Minibinder design against a DUF4258 domain-containing protein

The target was a DUF4258 domain-containing protein from Candidatus Woesebacteria.

Target sequence: MERNYGGVIWTNHALERLNQRNITQRDAWATFQHPDQSRYAKTKGTWIFYKTYGNEKYEVVGKKNERGEWIIMTVWSRPVYGEERKAVVHVPFWLKILRKIFGVR

Starting binder sequence: DYVQRQIDYYLRRYRGNRRKQEFLRKLDLAYRLIQREFQEYRRELYEYFSPGDPEFQEGLRYYQREAREADRVVLRLLYSRLAQIDREEQ

All structures and binding effects described here were computed predictions, not measurements.

Phe23Tyr + Phe49Tyr + Glu69Leu was checked in silico and looked like a wash. Binder positions 23 and 69 still lay against target Phe102 and Trp94, respectively. In the binder's loop, Tyr49 kept the ring packing on target Ile48 and Trp76 and added hydrogen bonds to Glu59 and Trp76, without net benefit. The starting design remained the parent sequence.

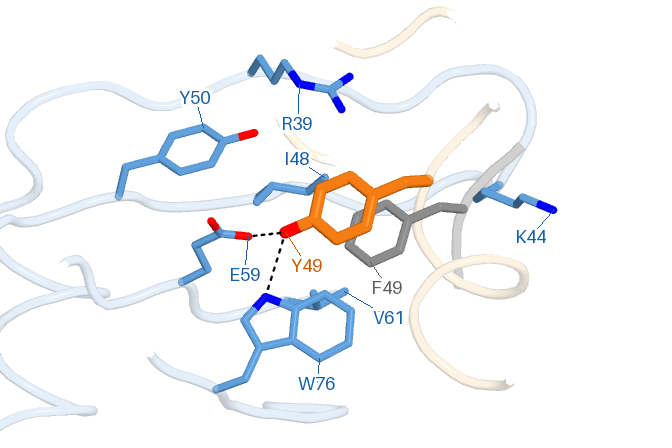
Phe49Tyr near target Ile48, Glu59 and Trp76, with the old side chain gray, the new one orange and target residues blue. Here and below, any dashes link polar atoms that lie close in one sampled model; the text counts only contacts that most of the models share.

Applied to this binder, Lys26Arg + Phe38Met + Glu47Asp was predicted to be neutral for binding and was not kept. Each replacement preserved charge or hydrophobic character, and the contacts held: Arg26 rested on target Ile101 and Phe102, Met38 on target Phe93, and Asp47 still only grazed target Lys44.

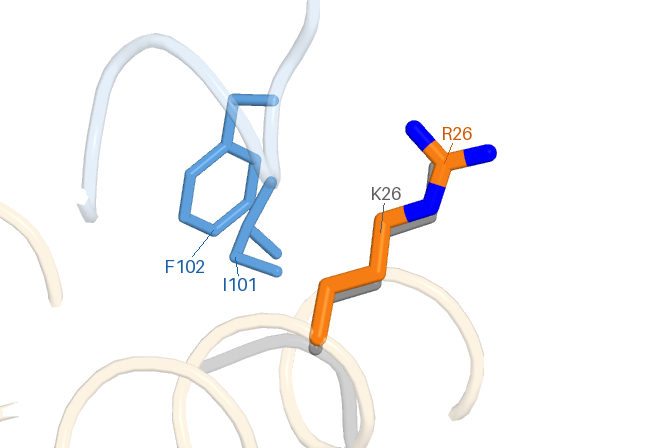
Lys26Arg beside target Ile101 and Phe102.

With Tyr41Ile + Asp53Glu + Glu55Asp + Glu66Ala, affinity was expected to decrease. Binder position 41 left target Trp76 for Phe93, Glu53 lost the salt bridge to target Arg39, and Ala66 could not accept the hydrogen bond from target Trp94. Asp55 kept its links to target Arg39 and Tyr50. Any of the losses could have mattered, and the parent sequence stood.

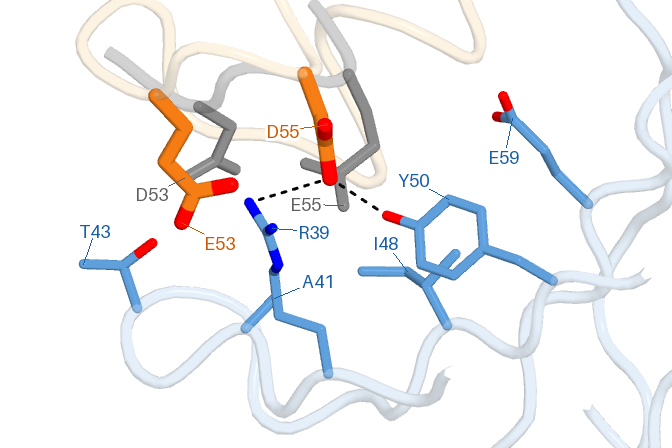
Glu55Asp and Asp53Glu near target Arg39, Ala41 and Tyr50.

Glu37Ser + Ser50Glu + Val73Ile yielded a binder predicted to be equivalent to the parent sequence and was set aside. Ser37 traded a salt bridge with target Arg21 for a hydrogen bond to Gln20. Glu50 reached target Ala41 and hydrogen-bonded to Thr43 and the Lys42 backbone, whereas serine had hardly made contact. Ile73 stayed on target Trp94. Gains and losses may have cancelled.

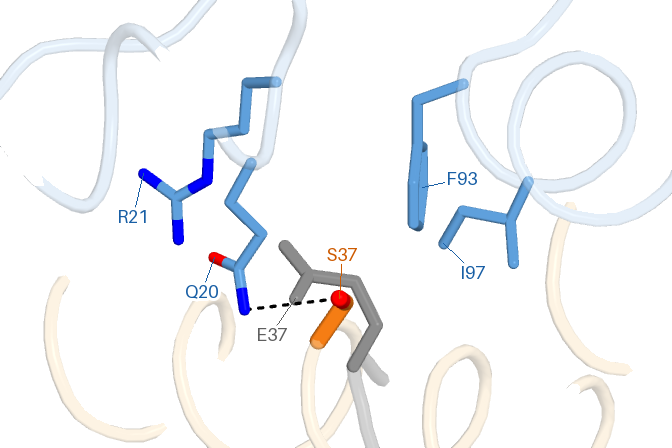
Glu37Ser near target Gln20, Arg21 and Phe93.

Tyr46Glu + Glu55Arg + Glu69Ala + Ala70Leu gave a binder predicted to grip the target less firmly and was dropped. The mutant could not be placed reliably, so its contacts were unknown. Arg55 may have been repelled by target Arg39, previously a salt-bridge partner, and the replacements at 69 and 70 may have spoiled the fit around target Trp94.

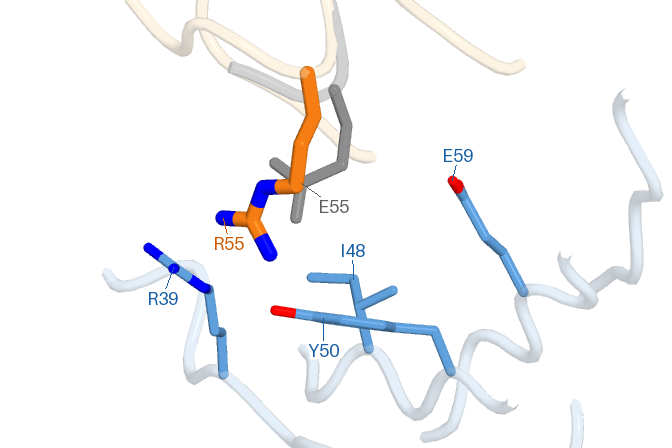
Glu55Arg with target Arg39, Tyr50 and Glu59.

Checked in silico, Phe23Tyr + Ser50Asp + Glu69Leu looked like an upgrade and became the parent sequence. Unlike serine, Asp50 packed against target Ala41 and Thr43 and hydrogen-bonded to Thr43 and the Lys42 backbone; carboxylates are good acceptors for backbone amides. Tyr23 and Leu69 kept their positions' partners. Asp50 was a plausible contributor, but it was not tested alone, and glutamate had made the same contacts in a neutral mutant.

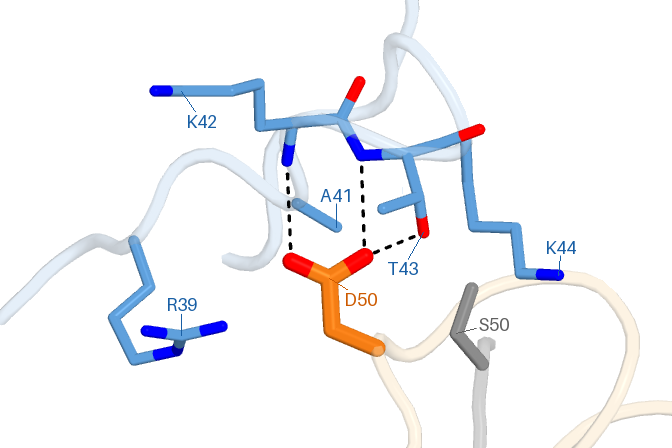
Ser50Asp beside target Ala41, Lys42 and Thr43.

Applied to this new parent sequence, Phe49Tyr was predicted to be beneficial for binding and was carried forward. The ring stayed on target Ile48 and Trp76, while hydrogen bonds formed to target Tyr50 and Glu59. Tyrosine probably suited this hydrophobic patch with a polar rim, although its earlier appearance in a neutral mutant suggested that the benefit depended on the surrounding sequence.

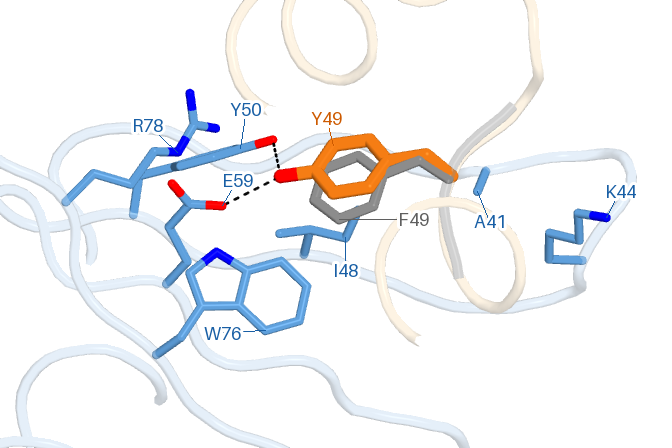
Phe49Tyr among target Ile48, Tyr50, Glu59 and Trp76.

With Asp50Asn + Glu55Ser + Glu66Asp, affinity was expected to fall sharply, and the parent sequence was retained. Asn50 lost the hydrogen bonds to the target backbone at Lys42 and Thr43. Glu55, which by now formed salt bridges with target Lys57 and Arg78, gave way to a serine bonded to target Tyr50, and binder Tyr49 lost its own bond to that residue. Asp66 still bonded to target Trp94. The drop could not be assigned to one replacement.

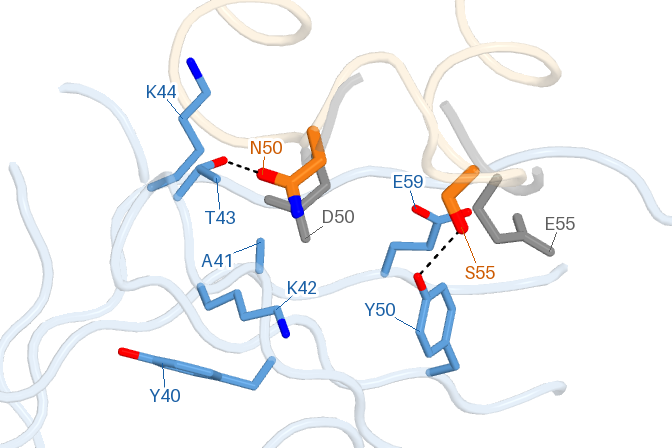
Asp50Asn and Glu55Ser near target Lys42, Thr43 and Tyr50.

Tyr41Glu + Asp53Trp + Glu55Ser + Leu77Lys yielded a binder modelled as tighter, and all four replacements entered the parent sequence. Trp53 exchanged a salt bridge with target Arg39 for broad packing across Arg39, Tyr40, Ala41 and Ile48, as a large flat ring can. Glu41 gave up target Trp76 and paired with Arg21, while binder Glu40 and Glu44 lost bridges to target Arg17 and Arg21, respectively. Ser55 again swapped its salt bridges for a bond to target Tyr50 and removed a negative charge near target Glu59, so serine was evidently tolerable there. Lys77 stayed against target Leu98.

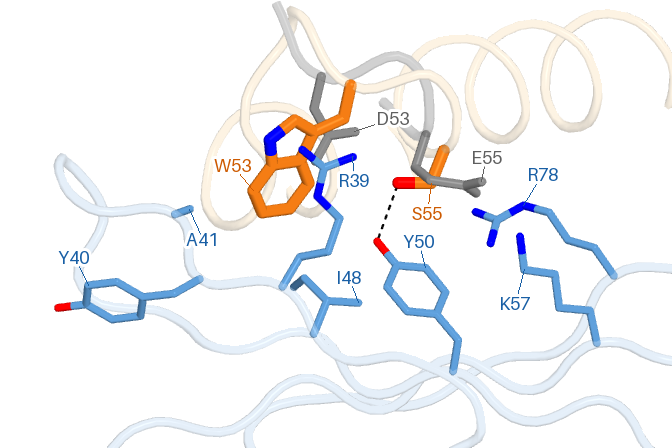
Glu55Ser and Asp53Trp near target Arg39, Tyr40, Ile48 and Tyr50.

Leu27Ile + Ala30Thr + Arg65Gln produced a binder computed to grip less firmly and was discarded. Ile27 still met target Phe102, and position 65 had no stable contact before or after. Thr30 pressed on target Leu98, which alanine had only brushed, while binder Ile34 and Val74 lost touch with it. The larger side chain may have disturbed this packing.

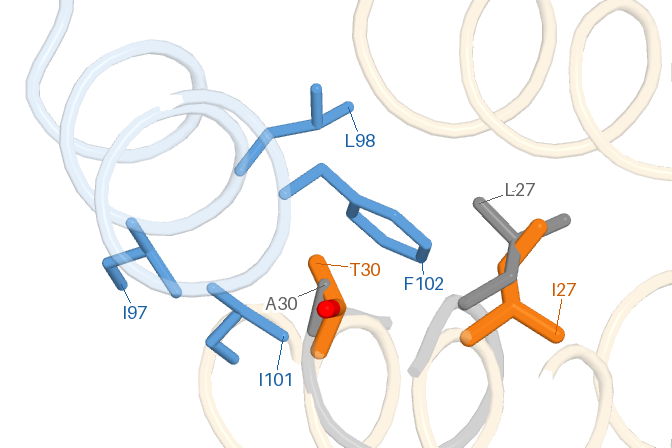
Ala30Thr and Leu27Ile near target Leu98, Ile101 and Phe102.

In silico, Glu37Gln + Tyr49Phe + Trp53Asp looked like a major downgrade and was not adopted. Gln37 stayed on target Phe93 but lost the salt bridges to Arg17 and Arg21 and the hydrogen bond to Gln20. Phe49 could not bond to target Glu59, and Asp53 offered a bond to target Tyr50 in place of tryptophan's wide contact. These losses may have added up.

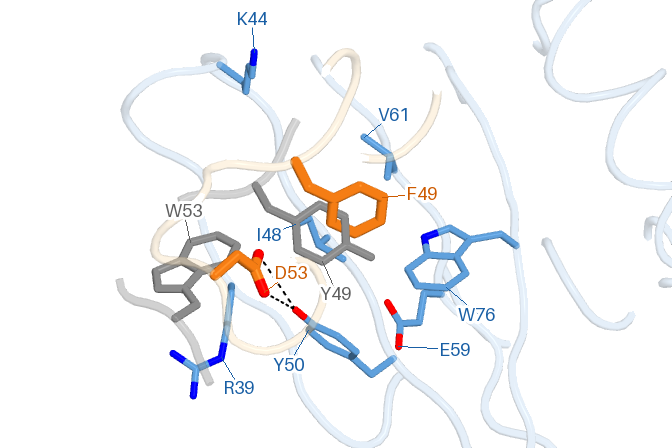
Tyr49Phe and Trp53Asp near target Arg39, Ile48, Tyr50 and Glu59.

Lys26Tyr + Trp53Asp + Ser55Met + Leu69Asp was predicted to be detrimental to binding, so the parent sequence stood. Asp53 recovered the salt bridge to target Arg39 but gave up the ring's packing. Met55 lay on target Arg39 and Tyr50 without serine's hydrogen bond, Asp69 put a charge against target Trp94, and Tyr26 kept lysine's partners. Poorer hydrophobic contact at binder positions 53 and 69 was one possible cause.

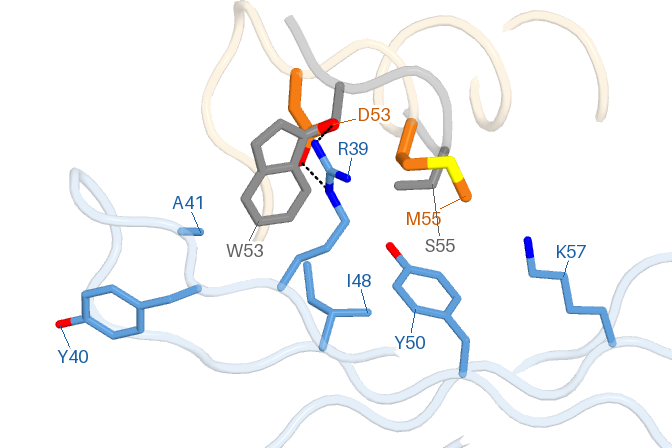
Trp53Asp and Ser55Met near target Arg39, Tyr40 and Tyr50.

With Glu37Met alone, affinity was expected to decrease, and glutamate was kept. Methionine packed against target Gln20, Phe93 and Ile97 but lost the salt bridges to Arg17 and Arg21 and the hydrogen bond to Gln20. Extra nonpolar contact apparently could not stand in for a negative charge beside these arginines.

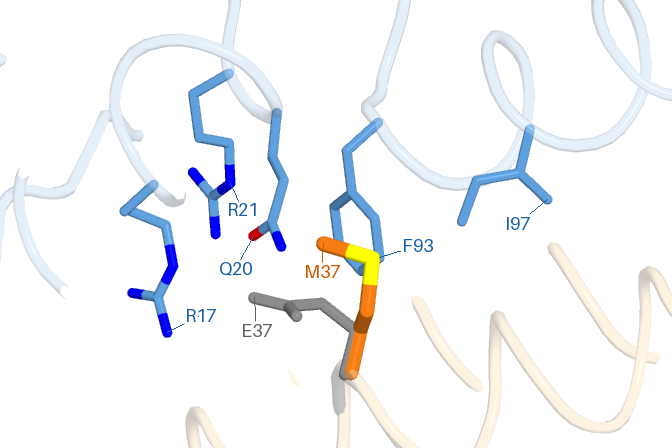
Glu37Met among target Arg17, Gln20, Arg21 and Phe93.

Leu29Ile + Ile34Leu + Glu58Leu yielded a binder modelled as looser and was dropped. Ile29 no longer held target Ile101, and Leu58 exchanged a salt bridge with target Lys57 for packing on Tyr81. Leu34 kept the contacts with target Trp94, Ile97 and Leu98. Binder Arg65 also came near the like-charged target Arg85, which may have added to the cost.

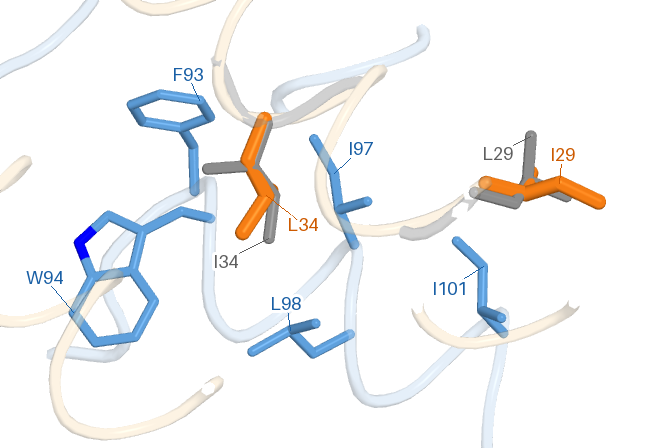
Ile34Leu and Leu29Ile near target Trp94, Ile97, Leu98 and Ile101.

Val73Thr gave a binder predicted to grip just as firmly as the parent sequence, which was left unchanged. Threonine resembles valine in shape and sat on target Trp94 as valine had, suggesting that this position could accommodate a hydroxyl.

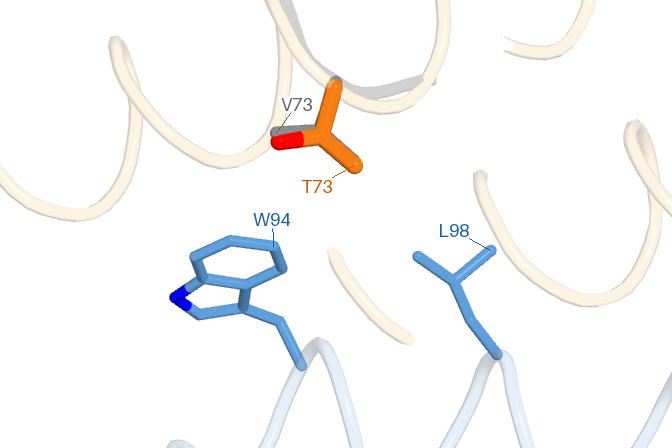
Val73Thr beside target Trp94 and Leu98.

Checked alone in silico, Ile34Leu looked like a downgrade and was not kept. Leucine still touched target Trp94, Ile97 and Leu98, but binder Leu29, Leu33 and Lys77 lost their contacts with target Ile101, Ile97 and Leu98, respectively. Moving the side chain's branch point probably altered how the helices fitted together.

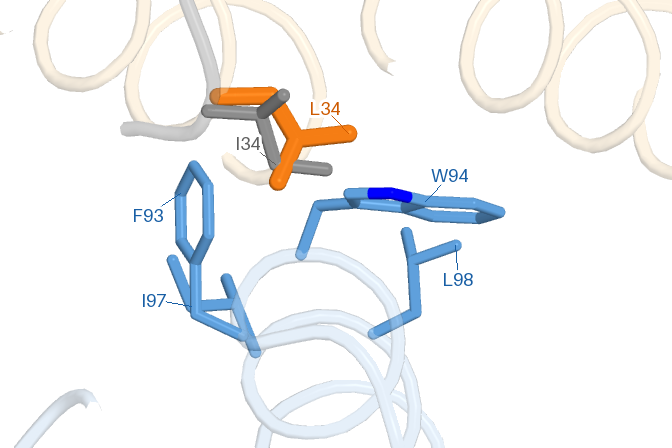
Ile34Leu among target Phe93, Trp94, Ile97 and Leu98.

With Ile34Asp, affinity was expected to decrease greatly, and isoleucine stayed. Aspartate remained against target Trp94 and Ile97 but lost Leu98, which binder Ala30 now contacted. The likely penalty was a short, charged side chain placed among hydrophobic residues.

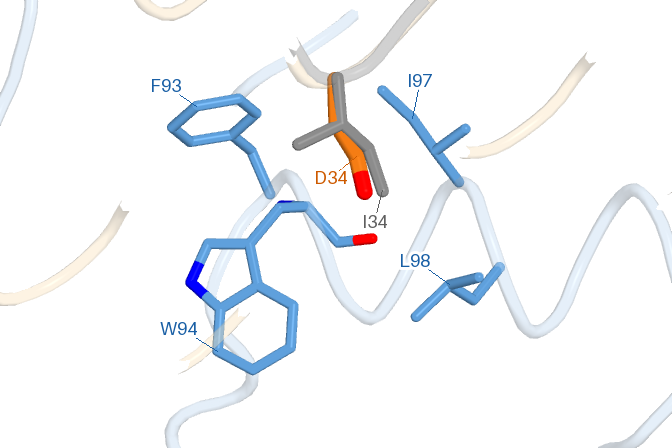
Ile34Asp among target Phe93, Trp94, Ile97 and Leu98.

The best design overall carried Phe23Tyr + Tyr41Glu + Phe49Tyr + Ser50Asp + Asp53Trp + Glu55Ser + Glu69Leu + Leu77Lys. It was predicted to bind far better than the starting design, with a confidently modelled interface.

Final binder sequence: DYVQRQIDYYLRRYRGNRRKQEYLRKLDLAYRLIQREFQEERRELYEYYDPGWPSFQEGLRYYQREARLADRVVLRKLYSRLAQIDREEQ

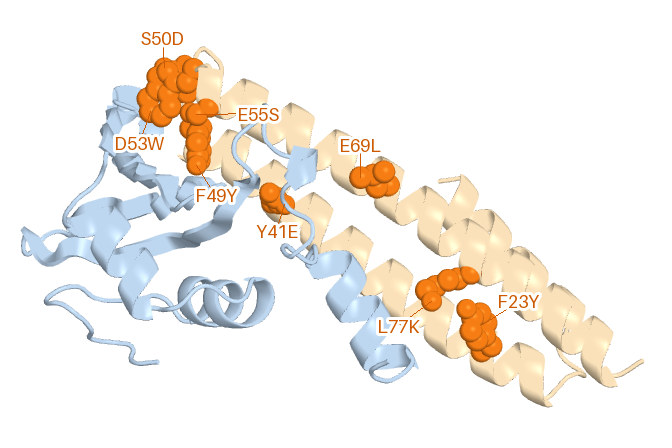
The whole final complex, with the target pale blue, the binder pale orange and side chains that differ from the start as orange spheres.

Against the target's hydrophobic helix from Phe93 to Phe102, the predictions favored a closely fitted, largely nonpolar binder face, with isoleucine at 34 and packing from positions including 23, 27, 29, 33, 38, 69 and 73. Opposite target Arg17 and Arg21 they favored acidic side chains, most clearly Glu37, accompanied by Glu41 and Glu44. In the binder's loop they favored Tyr49, which combined ring packing with a hydrogen bond to target Glu59. Asp50, a broad aromatic at 53 and a small polar residue at 55 were supported only in combination, and Asp50 was not among the final design's steady contacts. The predictions argued against leucine and especially aspartate at 34, against removing the charge at 37 and, less certainly, against enlarging Ala30 or placing a positive charge at 55.